The target is ribosome-binding factor A from Desulfatibacillum, a bacterial protein that helps the small ribosomal subunit mature.

Target sequence: MKSIGRQDRVAGRIQQELSALIQKRINDPRLEWATITGVKMTKDLKIARVYYCVFGEEEKKIKVGEAFQQAHGFIKRELAKKLGLRYMPELEFFFDESFDYGRKIESILREIGPLDSPEEPEE

Its site spans the helix bearing Gln15, the strand around Thr37, the loops holding Trp33 and Phe55, and a helix containing Phe99. A 76-residue minibinder meets this surface mainly with its first and third helices.

Starting binder: QSMRDLMIEINRAVIRIEKGDVEAIRELLRLTKELQRLVEEMEEEEEDYEELNLKLVAKQFISKGRKMLKKALAAQ

This is the structural model for those sequences.
């Protein structure tokens, strides 16, 4: 079994605490519908790359990105308190396109060619 | 059904509800219940980090789906 390294342990804790922070403590309506889908740390633990998706239309995606940038300092301070880290990593936020319906449709179309039927997933 | 596929469909149902498609409310309820069922079937002590992460993400989709249902029903 592959052991979980320090990068993964820190990433997992950031994901858990950030998800809880967004759900329970941030009163920014733009972040209400954001979901943290993953966190990846650099090997030196100085940067946490945070991946997120957004419930709703594309307009919300833009607003969520802006909200993360505006709340960046607050988020870092709250995470630092919860995690007890001596040096808090820098947070970089990236949209996770893997949950977009349009991406799924485009992937299916590339496999099938002409759009005949969406029935293949039923098997 | 993969859990990821259900999560994609949940997001689509939310978009439909935002656009006023009231039939999507029933669909969101169905999808949320099915995702909950799959989450409950997962072993709590899985060693695969990616499965544990997927479970965490799925729980967030369920929570937000239920929140959207509550919001949509209140607007009725």
């Amino acid at each position: 079994m592959k052991s979980i390294g320090r990068q993964d342990r820190v990433a997992g804790r950031i994901q858990q605490e950030l998800s809880a922070l967004i759900q329970k403590r941030i009163n920014d309506p733009r972040l209400e519908w954001a979901t943290i889908t993953g966190v990846k740390m650099t090997k030196d633990l100085k940067i946490a790359r945070v991946y997120y998706c957004v419930f709703g239309e594309e307009e919300k995606k833009i607003k969520v990105g802006e909200a993360f940038q505006q709340a960046h300092g607050f988020i870092k301070r709250e995470l630092a308190k919860k995690l007890g880290l001596r040096y808090m990593p820098e947070l970089e936020f990236f949209f996770d396109e893997s949950f977009d319906y349009g991406r799924k449709i485009e992937s299916i179309l590339r496999e099938i060619g002409p759009l005949d039927s969406p029935e293949e997933p039923e098997e | 059904q993969s859990m990821r596929d259900l999560m994609i469909e949940i997001n689509r149902a939310v978009i439909r509800i935002e656009k006023g498609d009231v039939e999507a409310i029933r669909e969101l309820l169905r999808l949320t219940k099915e995702l909950q069922r799959l989450v409950e079937e997962m072993e709590e002590e899985e060693e695969d980090y990616e499965e544990l992460n997927l479970k965490l993400v799925a729980k967030q989709f369920i929570s937000k789906g239920r929140k959207m249902l509550k919001k949509a029903l209140a607007a009725q």

Binding was never measured, so every structure and outcome here is a computed prediction. Each variant makes replacements in the working design, the best binder so far, and is compared with it.

## Variant 1: positions 18 and 64

Should Glu18Arg/Lys64Leu go into the working design?

Prediction: Yes; the pair seems to boost binding and is carried forward.

On the binder's first helix, Glu18 forms a salt bridge with the target's Lys60 but sits near the like-charged Glu57. Arg18 reverses this, pairing with Glu57, and hydrogen-bonds to the target backbone at Phe55 and Gly56. On the third helix, Leu64 gives up the lysine's backbone hydrogen bonds but stays against the target's Trp33 and Phe55, rings that suit a nonpolar neighbor. The binder's Tyr49 also gains contacts with the target's Ala11 and Gln15. Either replacement could account for the gain.

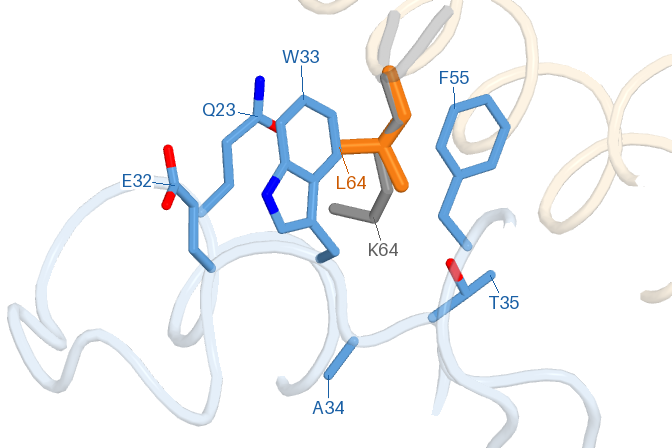
Lys64Leu near the target's Trp33 and Phe55, with the old side chain in gray, the new one in orange and target residues in blue. These views use one predicted model apiece and draw its polar contacts as dashes; the discussion ignores those that don't recur across predictions.

## Variant 2: positions 49 and 64

Is the Tyr49Val/Leu64Met variant worse at binding the target than the working design?

Prediction: Yes, it is expected to be far worse.

Tyr49, on the binder's third helix, lies across the target's Asp8, Ala11 and Gly12 and hydrogen-bonds to Gln15 and the Val39 backbone. Valine, short and without a hydroxyl, reaches only Asp8. Met64 keeps both of leucine's aromatic partners, so the missing tyrosine is the likelier cause, though it is not tested alone.

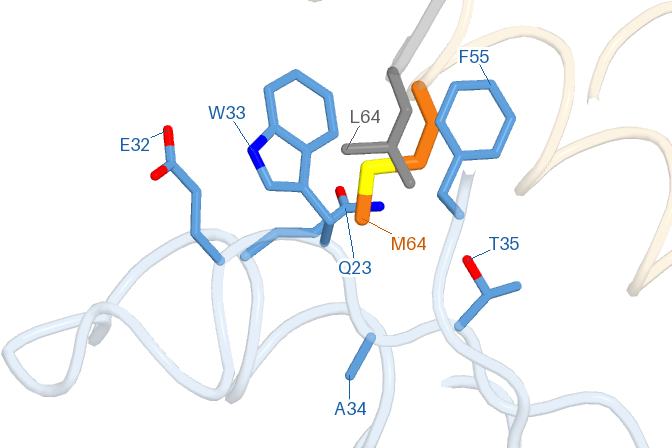
Leu64Met beside the target's Trp33 and Phe55.

## Variant 3: positions 11 and 47

Does Asn11Asp/Glu47Gln compromise recognition of the target?

Prediction: No, recognition appears about the same, and the working design stays as it is.

On the binder's first helix, Asp11 keeps the hydrogen bond that asparagine makes to the target's Gly56 backbone, as its similar shape would allow. Binder residue 47, in a loop, only grazes the target's Ile4 with either side chain.

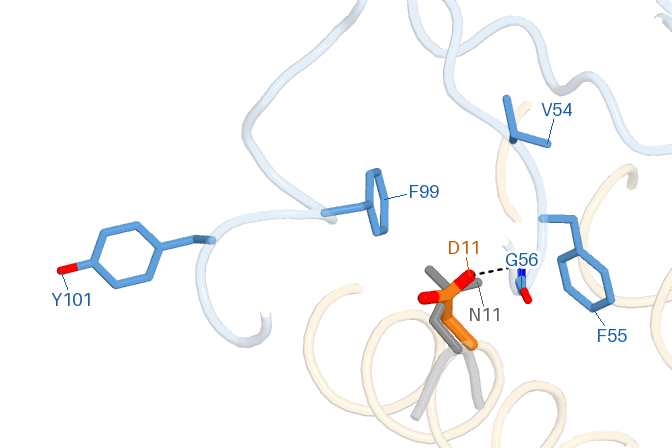
Asn11Asp beside the target's Phe55 and Gly56.

## Variant 4: positions 8 and 67

Does Ile8Thr/Lys67Ala impair binding to the target?

Prediction: Yes, modelled binding is severely impaired, and the binder cannot be placed reliably.

Ile8, on the binder's first helix, only brushes the target's Asp100. Lys67, on the third, rests against the target's Trp33 and forms a salt bridge with Glu32. Alanine can supply neither that reach nor that charge, while threonine may weaken the first helix. Their effects cannot be separated.

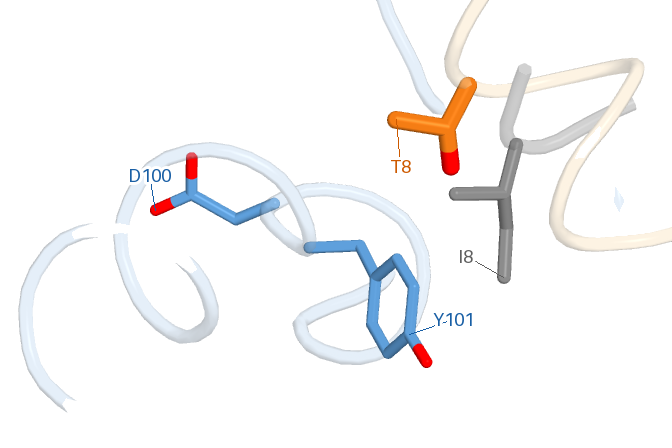
Ile8Thr near the target's Asp100 and Tyr101.

## Variant 5: position 56

Should Leu56Asn be carried forward?

Prediction: No; it seems to undermine binding badly.

Leu56, on the binder's third helix, leans on the target's Gln15 and Gln16. Asparagine makes no lasting contact, and the binder's Tyr49 loses its hydrogen bonds too. Even polar glutamines have carbon stems, and leucine probably covers these while steadying this stretch of the interface.

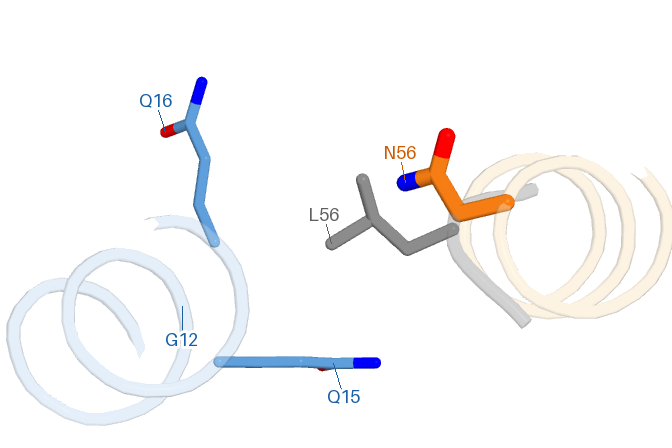
Leu56Asn facing the target's Gly12, Gln15 and Gln16.

## Variant 6: positions 19 and 49

Does the Lys19Tyr/Tyr49His variant bind less well than the working design?

Prediction: Yes, it is expected to bind far less well, with no dependable placement on the target.

The binder's Lys19 has no regular target partner to lose. Histidine keeps a ring at position 49 but is shorter than tyrosine, and may fail to reach the target's Gln15 and Val39. This fits the result with valine, although Tyr19 could also contribute.

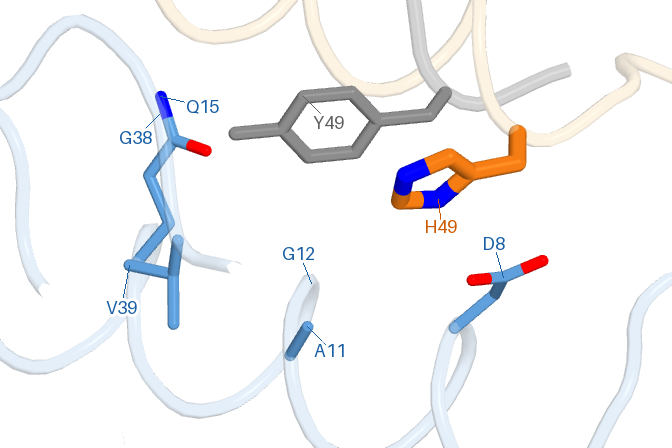
Tyr49His near the target's Ala11, Gln15 and Val39.

## Variant 7: positions 52 and 68

Does Leu52Thr/Met68Ala compromise recognition of the target?

Prediction: Yes, computed recognition is heavily compromised.

Both positions lie on the binder's third helix. Leu52 skims the target's Gly12, a contact threonine does not maintain. Ala68 still touches the target's Trp33, but offers much less surface than methionine. The binder's Tyr49 also loses Ala11 and Gln15 on the target. Reduced nonpolar bulk at either position may be responsible.

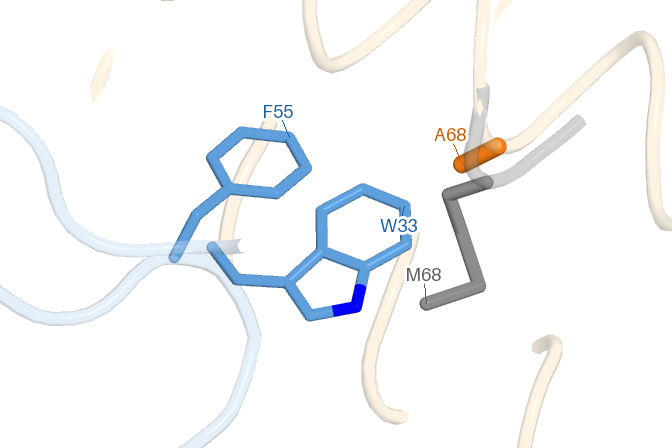
Met68Ala beside the target's Trp33 and Phe55.

## Variant 8: position 60

Does Gln60Trp impair binding?

Prediction: Yes, modelled binding falls sharply, and the binder's position becomes uncertain.

Gln60, in the middle of the binder's third helix, fits against the target's Ser19 and Thr35, hydrogen-bonding to Ser19 and the Ile36 backbone. A slim, flexible amide suits this spot between helix and strand. Tryptophan is probably too bulky and unable to reproduce both bonds.

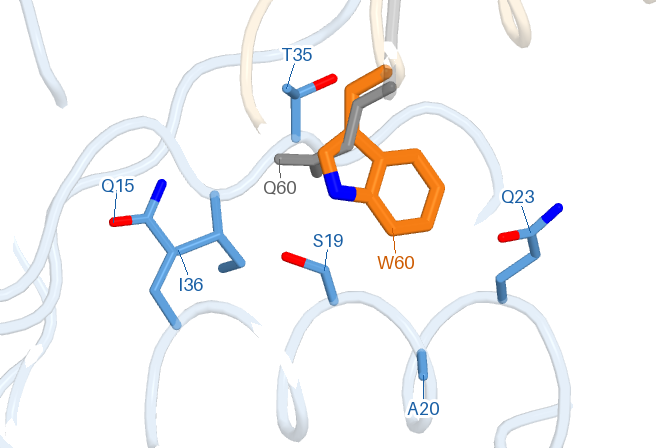
Gln60Trp, laid onto the earlier design's pose, near the target's Ser19, Thr35 and Ile36.

## Variant 9: positions 10 and 63

Should Ile10Arg/Ser63Thr go into the working design?

Prediction: No; the pair seems to weaken binding greatly, and no trustworthy complex emerges.

Ile10, on the binder's first helix, sits against the target's Phe55. Arginine puts a long, charged side chain into that nonpolar contact. This looks more disruptive than adding a methyl group to the binder's Ser63, which hardly meets the target's Gln23, but neither replacement is isolated.

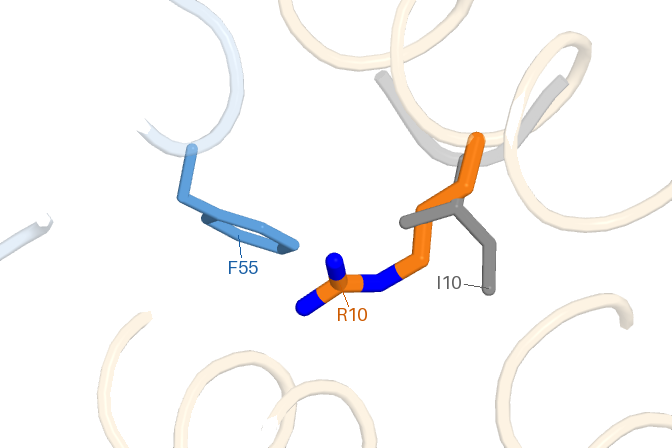
Ile10Arg, laid onto the earlier design's pose, beside the target's Phe55.

## Variant 10: positions 11 and 56

Is the Asn11Glu/Leu56Asn variant a poorer binder than the working design?

Prediction: Yes, it is expected to be much poorer, and its docking is unreliable.

The binder's Asn11 hydrogen-bonds to the target's Gly56 backbone, and the longer glutamate may fit there less well. However, Leu56Asn causes a large drop by itself, so this variant says little about Glu11.

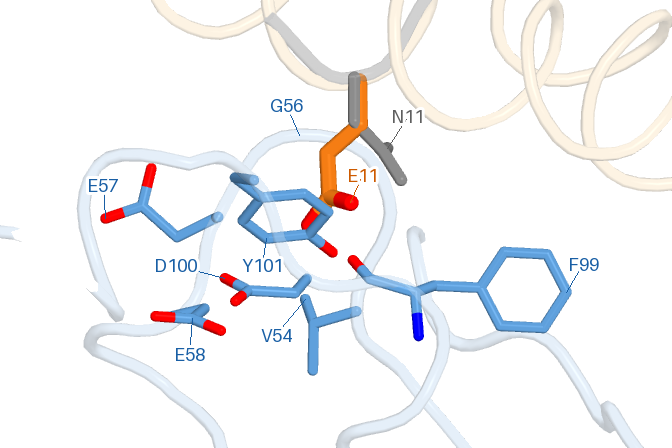
Asn11Glu, laid onto the earlier design's pose, near the target's Gly56 and Glu57.

## Variant 11: positions 48 and 64

Does Asp48Thr/Leu64Ala compromise recognition of the target?

Prediction: Yes, recognition appears much weaker.

The binder's loop residue 48 has no consistent target contact before or after. Ala64 still meets the target's Trp33 and Phe55, but a lone methyl presumably fills the space by these rings poorly. The binder's Tyr49 and Gln60 also lose some contact. An effect of Thr48 on the loop remains possible.

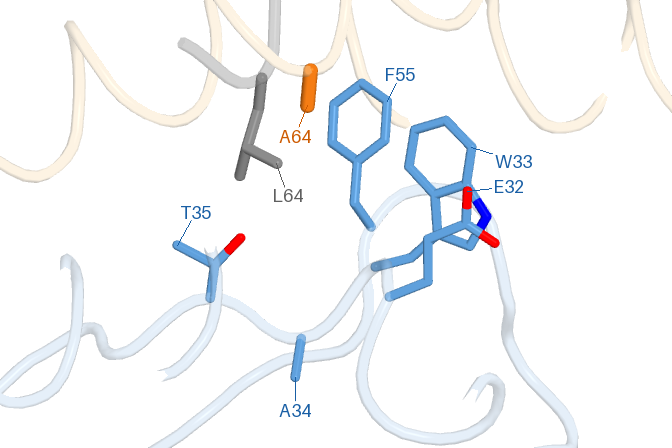
Leu64Ala beside the target's Trp33 and Phe55.

## Variant 12: position 57

Does Val57Thr impair binding to the target?

Prediction: No, it improves modelled binding and joins the working design.

Val57, on the binder's third helix, nestles against the target's Thr37 and Phe99. Threonine has nearly the same shape and keeps both contacts, while adding hydrogen bonds to the target's Gln15 and Thr37 backbone. The gain probably comes from satisfying these polar groups without adding bulk.

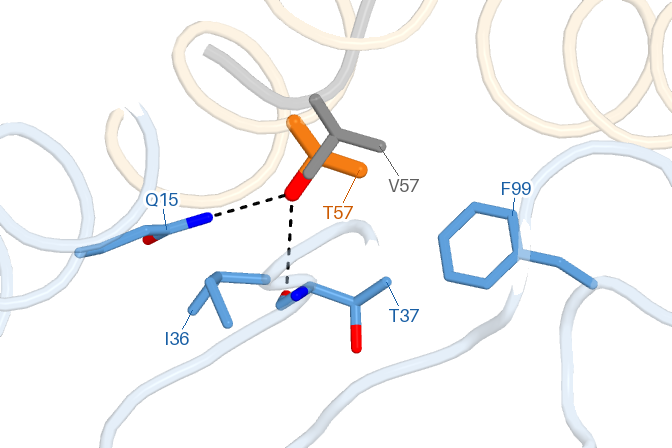
Val57Thr among the target's Gln15, Thr37 and Phe99.

## Variant 13: position 53

Should Asn53Asp be carried forward?

Prediction: No; it seems to cost a great deal of binding.

Asn53, on the binder's third helix, hydrogen-bonds to the target's Gln15 and Thr37 backbone. Asp53 bonds only to Gln15, through its own backbone, and the binder's Tyr49 loses its hold on the target's Ala11 and Val39. The size hardly changes, which suggests that a negative charge is unwelcome here.

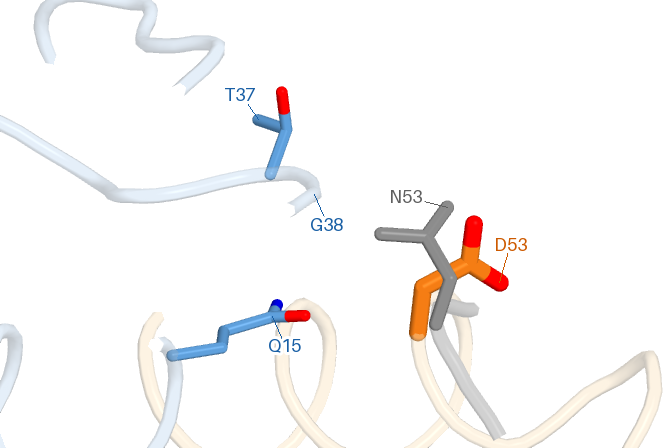
Asn53Asp near the target's Gln15, Thr37 and Gly38.

## Variant 14: positions 4 and 7

Is the Arg4Ile/Met7Ile variant worse at binding than the working design?

Prediction: Yes, it is expected to be worse.

Early in the binder's first helix, Arg4 and Met7 both lie against the target's Phe99, and Arg4 hydrogen-bonds to Ser98. The isoleucines keep the ring contact but lose that bond. Farther off, the binder's Asn53 loses its hydrogen bonds and Phe61 leaves the target's Phe99. Shorter, branched side chains may shift how the binder sits.

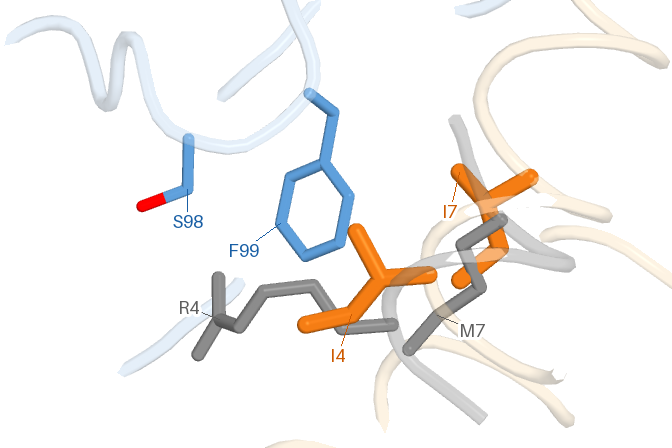
Arg4Ile/Met7Ile beside the target's Ser98 and Phe99.

## Variant 15: positions 4 and 47

Does Arg4Asn/Glu47Trp compromise recognition of the target?

Prediction: Yes, computed recognition drops steeply, leaving the binder's placement in doubt.

Asparagine may be too short to copy the contacts of the binder's Arg4 with the target's Ser98 and Phe99. In the binder's loop, Glu47 makes only glancing contact with the target's Met1 and Ser3, and a bulky tryptophan could disturb that region. Either might explain the loss.

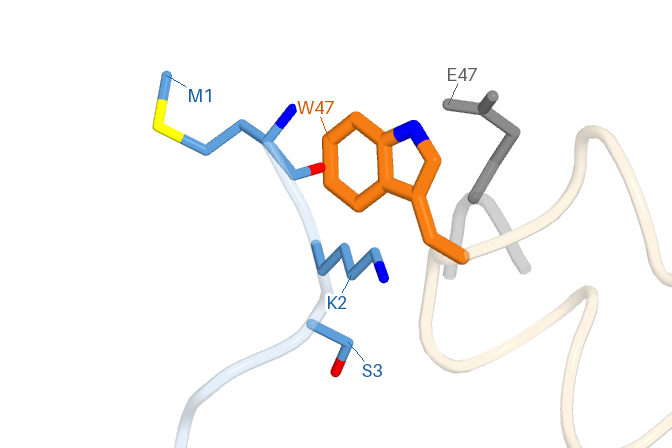
Glu47Trp near the target's Met1, Lys2 and Ser3.

## Variant 16: positions 47 and 53

Does Glu47Gln/Asn53Gln impair binding?

Prediction: No, the pair improves modelled binding, and both replacements are kept.

The binder's Gln47 just brushes the target's Lys2. Gln53 gives up asparagine's side-chain hydrogen bonds, bonds to the target's Gln15 through its own backbone, and reaches over Gly38. Since aspartate also loses those bonds yet fares poorly, a neutral side chain that fits may matter more than the bonds themselves. Glu47Gln made little difference alongside Asn11Asp, which points toward Gln53 without proving it.

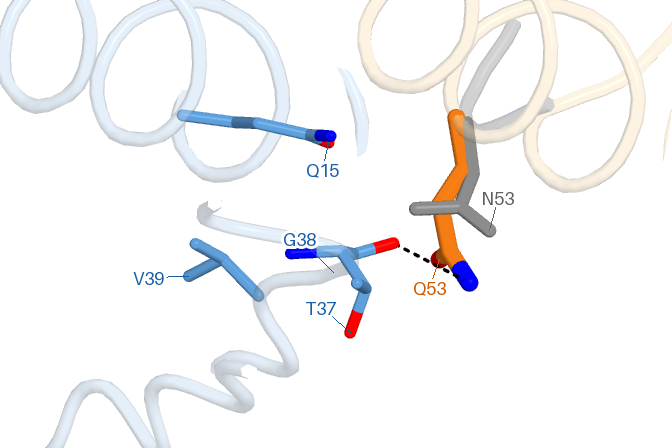
Asn53Gln near the target's Gln15, Thr37 and Gly38.

## The resulting design

The best design overall carries Glu18Arg/Glu47Gln/Asn53Gln/Val57Thr/Lys64Leu. It is predicted to bind far better than the starting binder, with a confidently modelled interface.

Final binder: QSMRDLMIEINRAVIRIRKGDVEAIRELLRLTKELQRLVEEMEEEEQDYEELQLKLTAKQFISLGRKMLKKALAAQ

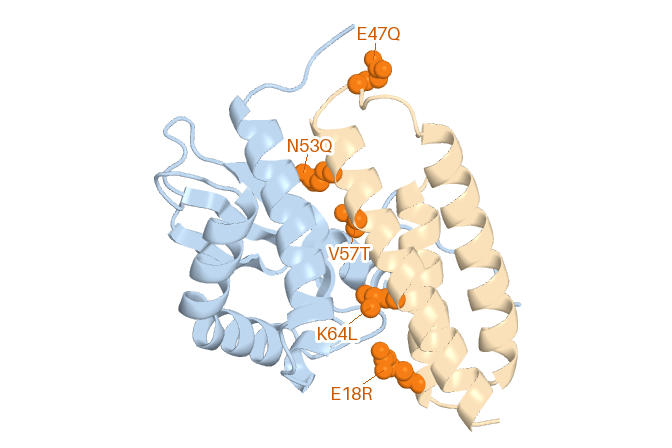
The final complex, with the target in pale blue, the binder in pale orange and side chains that differ from the start as orange spheres.

## What this target wants

The predictions favor nonpolar cover for the target's aromatic rings: binder Ile10, Val14 and Phe61 at Phe55, Leu64 and Met68 at Trp33, and Met7 with the long Arg4 at Phe99. At the edges they favor positive partners for the target's acids, with Arg18 facing Glu57 and Lys67 facing Glu32. Much of this rests on paired replacements or unchanged contacts.

Around the target's Gln15 and the adjoining strand, single replacements give firmer guidance. The predictions favor nonpolar leucine at binder position 56, a small hydroxyl-bearing threonine at 57, a neutral amide at 53 and slender glutamine at 60. Paired replacements also support tyrosine at 49.

The predictions argue against aspartate at binder position 53, asparagine at 56 and tryptophan at 60. More tentatively, they discourage a charge at 10 and shorter side chains at 4, 49, 64, 67 and 68.